The starting design is a 93-residue helical minibinder that lays its third and fourth helices across the strands and loops of a PqqD family protein from Micrococcaceae. All structures and outcomes described here are computed, and experiments might show something different.

Target sequence: MDKWYRPSGIAFELCEEAVYVLDLRDLQGDLRPRALQGPAAAIWLTLGTVDSPCPELDLVKSVAEEYGMELHEIEGPALDFLRDLESAGLAERMHA

Starting binder sequence: MWDRLIAILKRAVAKAEGKPDAEQRQVMKDMVDEVNEATKDSKSPFVKLLAIALNMIGDRVAADPGMDPLATLKKMDELTETFQDFAERMANQ

In silico complex, binder last:
């Protein structure tokens, strides 16, 4: 089962339902903050750390509870958000 | 608040210019402390995020003798101006 974590070197701040993030891993590039909204923010906040990664099923369950939805309703969209975060370099997976 | 933060960063760059590495690193530490004091009561998420970012960069420089502190201070100054622009655009959305 895959486990997920926020990479080190990403600054973030929660304000209401949005998370503002800044990737500091490459200081030589243009450092531009971005906003994560709604479900994407919820998923990102539930990710673990590299030392304590979060199992994928627990992420999906946590989002389901937060939005009052059943696992089968939210699982697909939640995994799509995870893959989007991975593509953006804001989430990483670990096979455990 | 942004004018205050920009002044803090520009003053730090000016103070560090032409100084030995150890002195430049002390200037950076003092600058981050000044930012933390200036921002401690802010409710702006953009001010808070900038303060977090400057602390993380400062910690990284403190832990890595190979990093160039003056070049990093200049990048932190640029970042502060970028954050002012970003915060203004988000407030207009």
């Amino acid at each position: 089962m895959d486990k997920w974590y926020r990479p080190s070197g990403i600054a973030f701040e929660l304000c209401e339902e949005a998370v503002y993030v800044l990737d500091l891993r490459d200081l030589q590039g243009d450092l531009r903050p971005r906003a994560l909204q709604g479900p994407a923010a919820a998923i990102w906040l539930t990710l673990g750390t590299v030392d304590s990664p979060c199992p994928e099923l627990d992420l999906v369950k946590s989002v389901a509870e937060e939005y009052g939805m059943e696992l089968h309703e939210i699982e697909g969209p939640a995994l799509d958000f995870l893959r989007d975060l991975e593509s953006a370099g804001l989430a990483e997976r670990m096979h455990a | 608040m942004w004018d205050r933060l920009i002044a803090i960063l520009k003053r730090a760059v000016a103070k560090a210019e032409g100084k030995p590495d150890a002195e430049q690193r002390q200037v950076m530490k003092d600058m981050v402390d000044e930012v933390n004091e200036a921002t401690k009561d802010s409710k702006s998420p953009f001010v808070k995020l900038l303060a977090i970012a400057l602390n993380m960069i400062g910690d990284r420089v403190a832990a890595d003798p190979g990093m160039d502190p003056l070049a990093t201070l200049k990048k932190m100054d640029e970042l502060t101006e970028t954050f002012q622009d970003f915060a203004e655009r988000m407030a207009n959305q």

Along helix 3, binder residues P45, F46, L49, I52, A53, M56 and I57 cover a largely hydrophobic stretch of the target, running from C15 and Y20 past A11 to L24 and L27. Binder K48 forms a salt bridge with target E13, and binder R60 hydrogen-bonds to the backbone of target L24. From helix 4, K75, L79, F83 and F86 meet target L22 and the loop spanning G29 to P33.

The first round tries M67E, in a binder loop where the methionine only grazes target L27. The variant ranks lower than the start, which remains the working design. The glutamate finds no lasting contact, and binder K75 loses its hydrogen bond to target G29, although binder F86 gains contact with target R32. A charge may be unwelcome beside the leucine, but so faint a contact explains little.

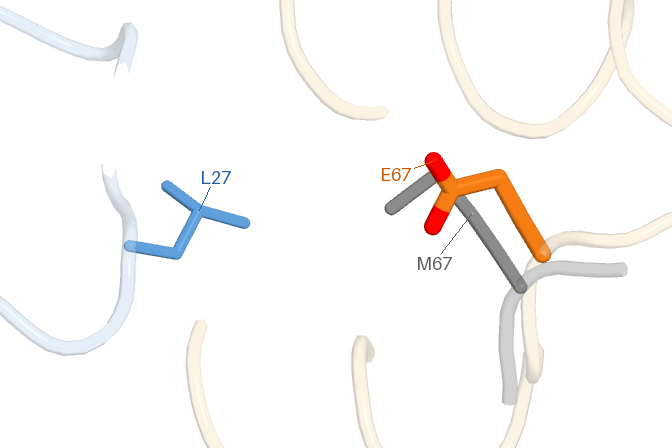
M67E beside target L27, with the old side chain in gray, the new one in orange and target residues in blue. Throughout, dashed lines are the polar contacts of just the one model drawn; the text follows the consensus of the predictions, so the two can differ.

L49I alters a helix 3 leucine that rests against target A11, F12, E13 and Y20. The swap is predicted to be deleterious. Isoleucine keeps E13 and Y20 but loses A11 and F12, which suggests that branching next to the backbone fits this strand surface poorly, even at the same size.

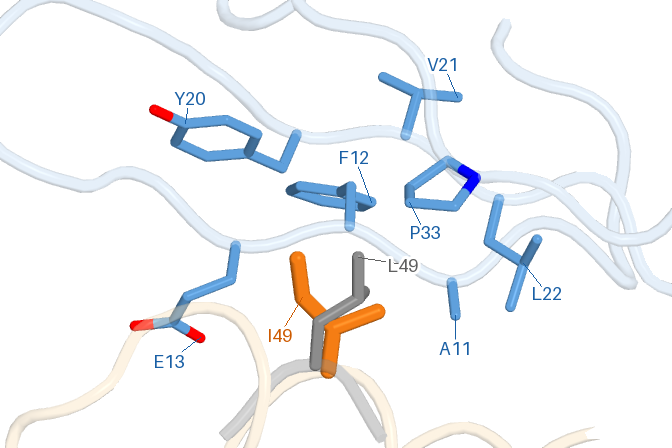
L49I among target A11, F12, E13, Y20 and their neighbours.

On helix 4, L79Q replaces a leucine lying against target L22 and L31. The result is a predicted loss. Glutamine still touches L31 and hydrogen-bonds to its backbone, but leaves L22, while contacts shift around binder L49 and K75. The new bond probably does not repay the cost of putting an amide between hydrophobic side chains.

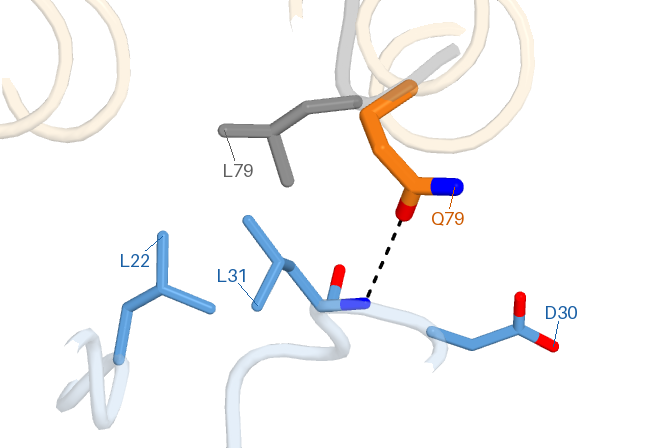
L79Q with target L22, D30 and L31.

Next comes M56I, where the helix 3 methionine spans target G9, A11 and L24. This variant is expected to be a weaker binder. Isoleucine holds A11 and L24 but misses G9, apparently lacking the reach of the longer, flexible chain.

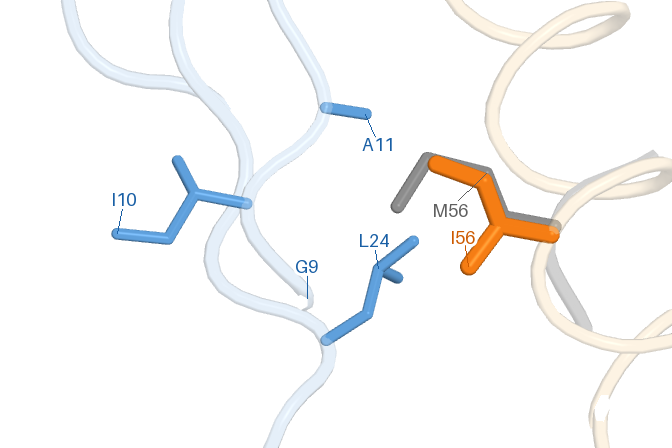
M56I near target G9, I10, A11 and L24.

R89V removes a helix 4 arginine whose positive charge sits close to that of target R32. The swap is predicted to be neutral and is not kept. Valine makes no stable contact with the target. Any relief from repulsion may be small, or offset by valine's modest tendency to form helices.

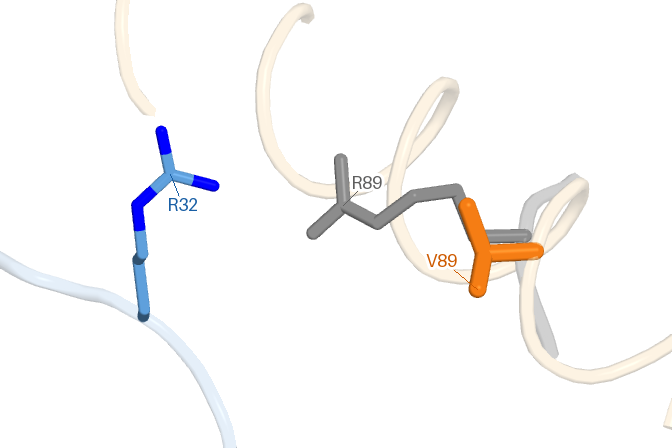
R89V opposite target R32.

K75S shortens the helix 4 lysine that hydrogen-bonds to the backbone of target G29 and leans on L31. It is expected to hurt. Serine merely brushes target L27 and Q28, and is probably too short to hold the loop as lysine does.

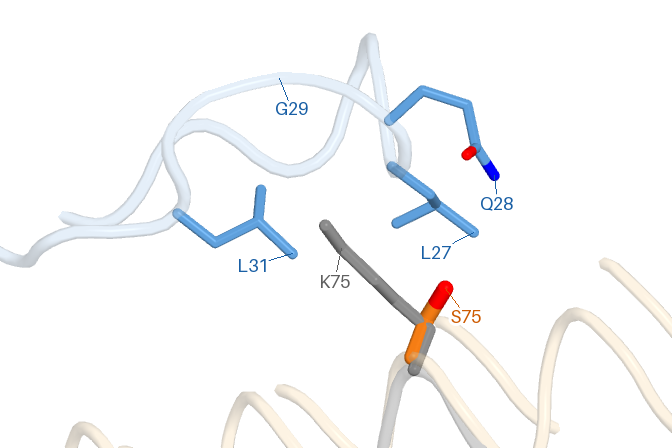
K75S beside target loop residues L27, Q28, G29 and L31.

With R89E, the arginine near target R32 gives way to an acid. The variant ranks higher and becomes the working design. Glutamate has no steady partner in this round's model, while binder F86 gains contact with target Y20. Since valine made no difference here, the likely benefit comes from placing a negative charge near R32, beyond simply removing a positive one.

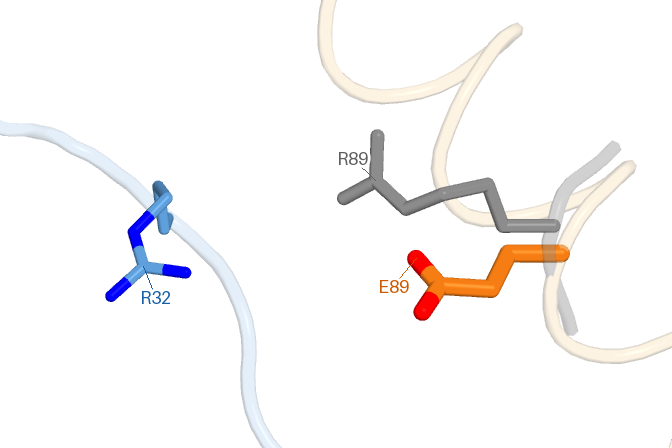
R89E opposite target R32.

M56Q puts a polar side chain of similar length in place of the methionine covering target G9, A11 and L24. A loss is predicted. Glutamine retains only L24. Taken with the isoleucine result, this suggests that the site needs both reach and hydrophobic character.

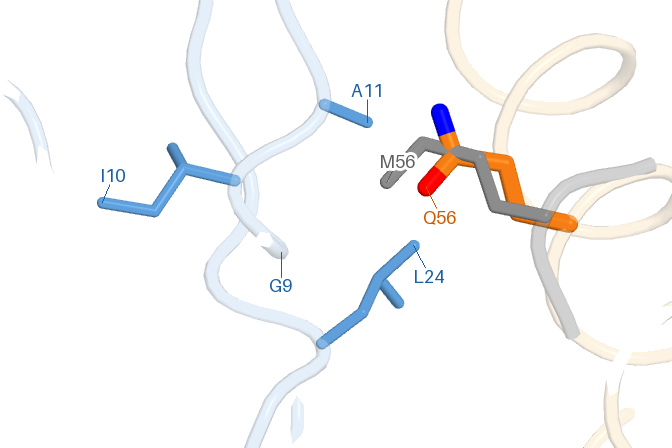
M56Q near target G9, I10, A11 and L24.

R60F exchanges the helix 3 arginine that hydrogen-bonds to the backbone of target L24. It ranks lower than the working design. The ring settles against target G9 and L24 but cannot donate the bond, and the added packing seems an inadequate substitute. Binder P45 also loses touch with target Y20.

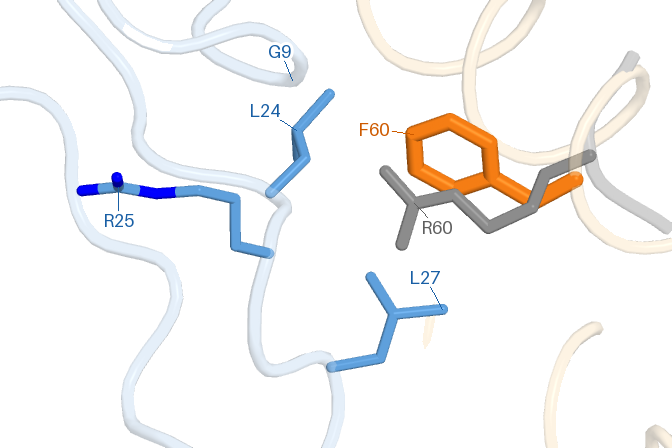
R60F with target G9, L24, R25 and L27.

L49R brings a charge to the leucine site facing target A11, F12, E13 and Y20. The variant is expected to be a far weaker binder. No reliable bound arrangement emerges, so its contacts cannot be described. A plausible cause is the cost of burying a long, charged side chain in a mostly hydrophobic patch.

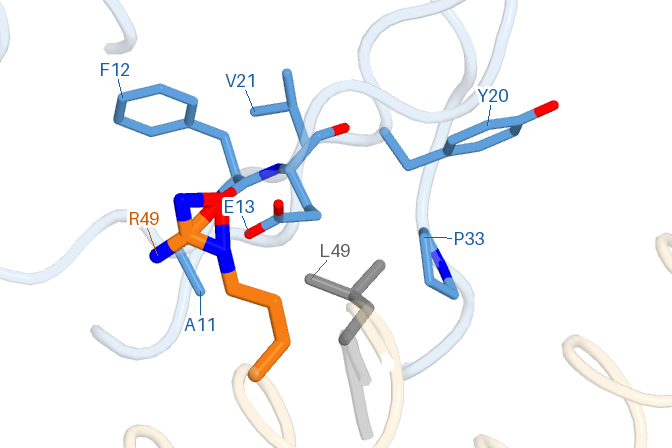
L49R with target A11, F12, E13, Y20, V21 and P33.

R60N offers a short amide in place of the arginine bonded to the backbone of target L24. The predicted loss is large. Asparagine makes no persistent contact, and binder P45 again leaves target Y20, though binder K75 gains a hydrogen bond to the backbone of target L27. Asparagine is probably too short either to bond as arginine does or to pack as phenylalanine does.

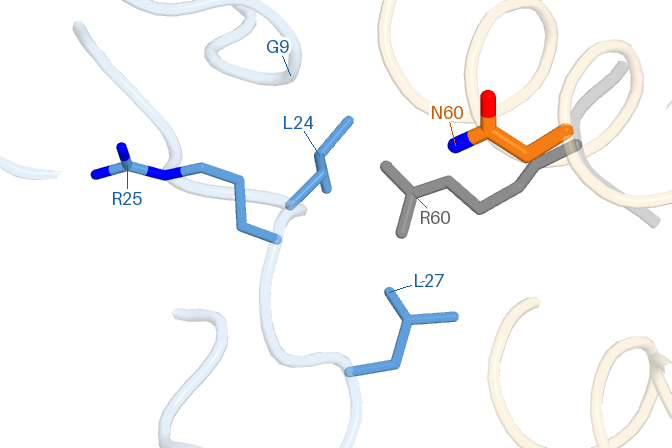
R60N with target G9, L24, R25 and L27.

F83V trims a helix 4 ring that presses on target L22 and P33. The swap is predicted to be beneficial and joins R89E in the working design. Valine only skims those two residues, but binder L49 now reaches both, while binder K48 loses its salt bridge with target E13. Removing bulk may let helix 3 seat its leucine more fully.

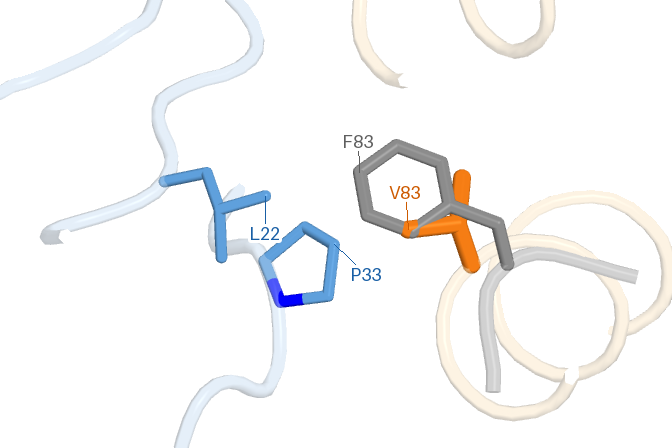
F83V against target L22 and P33.

K75Y changes a lysine that, in the current working design, only lightly touches target L27, Q28 and G29. The variant ranks lower. Tyrosine lies against target L27 and L31, and helix 3 gains contacts with target I10 and E13, including the salt bridge. However, binder P45 and M90 lose target Y20, and binder F86 loses target R34. The ring may tilt the binder away from that end of the site.

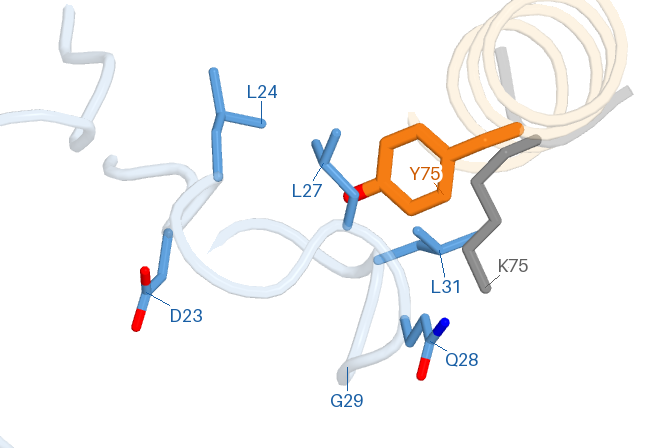
K75Y beside target L27, Q28, G29, L31 and nearby residues.

A53D places an acid where a helix 3 alanine meets target L24. It is predicted to be deleterious. Aspartate still touches L24, but binder L49 loses target L22. A carboxylate held against leucine probably sheds water without finding a polar partner in return.

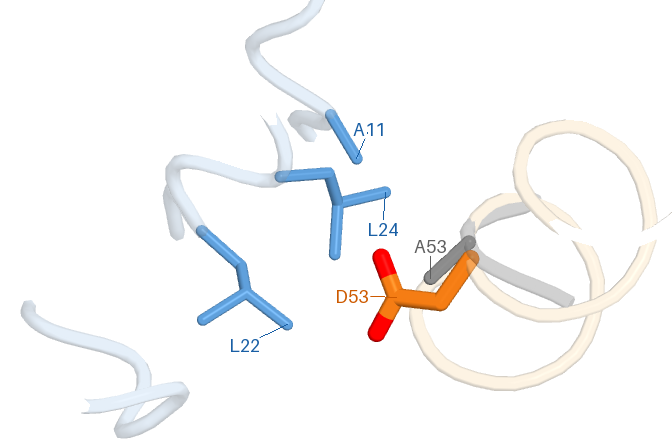
A53D near target A11, L22 and L24.

M90Q replaces a helix 4 methionine resting on target Y20. The ranking is essentially unchanged, and methionine stays. Glutamine contacts the same ring, suggesting that this peripheral position tolerates some polarity.

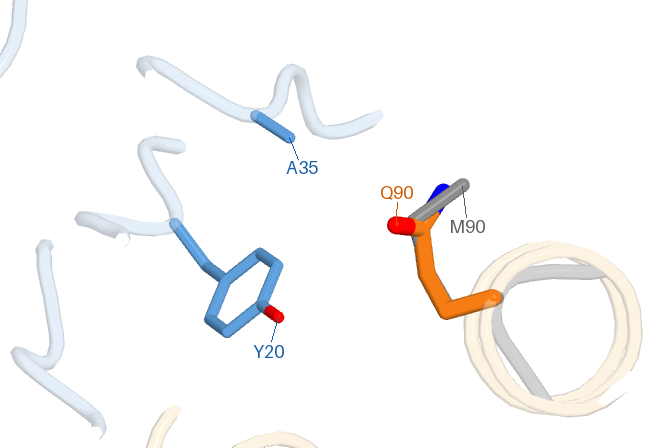
M90Q with target Y20 and A35.

L49F enlarges the leucine that now contacts target A11, F12, Y20, L22 and P33. This variant ranks far lower. Phenylalanine keeps all those partners and adds target E13 and V21, yet binder P45, A53 and L79 lose target Y20, L24 and L31, respectively. The ring probably acts as a wedge, gaining local contact while prying the wider interface apart.

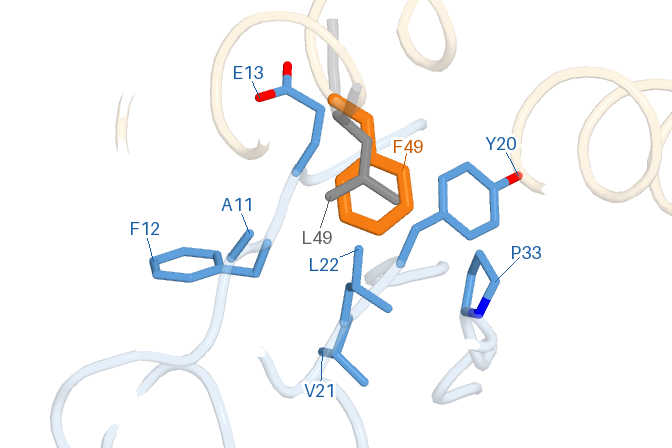
L49F among target A11, F12, E13, Y20, V21, L22 and P33.

The best design overall is R89E/F83V, which ranks far higher than the start. In its confidently predicted interface, binder E89 does form a salt bridge with target R32.

Final binder sequence: MWDRLIAILKRAVAKAEGKPDAEQRQVMKDMVDEVNEATKDSKSPFVKLLAIALNMIGDRVAADPGMDPLATLKKMDELTETVQDFAEEMANQ

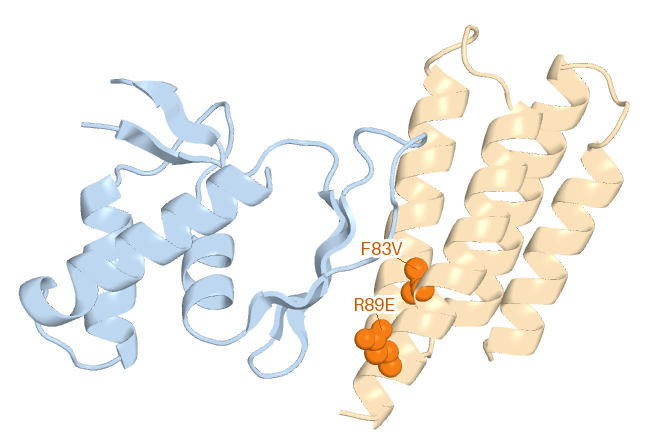
The final complex, with the target in pale blue, the binder in pale orange and the changed side chains V83 and E89 as orange spheres.

For this target, the predictions favor a closely fitted hydrophobic face with a few well-placed charges. Binder position 49 carries the centre and prefers leucine against target A11, F12, Y20, L22 and P33, with a small residue such as valine at binder position 83 apparently leaving it room. Around it, the binder does best with alanine at 53 against target L24, methionine at 56 reaching target G9, and leucine at 79 against target L22 and L31. Toward the edges, the models favor arginine at 60 to bond with the target backbone, lysine at 75 beside the loop and glutamate at 89 opposite target R32, while position 90 accepts methionine or glutamine. They disfavor polar groups at binder positions 53, 56 and 79, glutamate at 67, and isoleucine at 49 or 56. The largest predicted penalties come from arginine or phenylalanine at 49 and from shortening 60 to asparagine.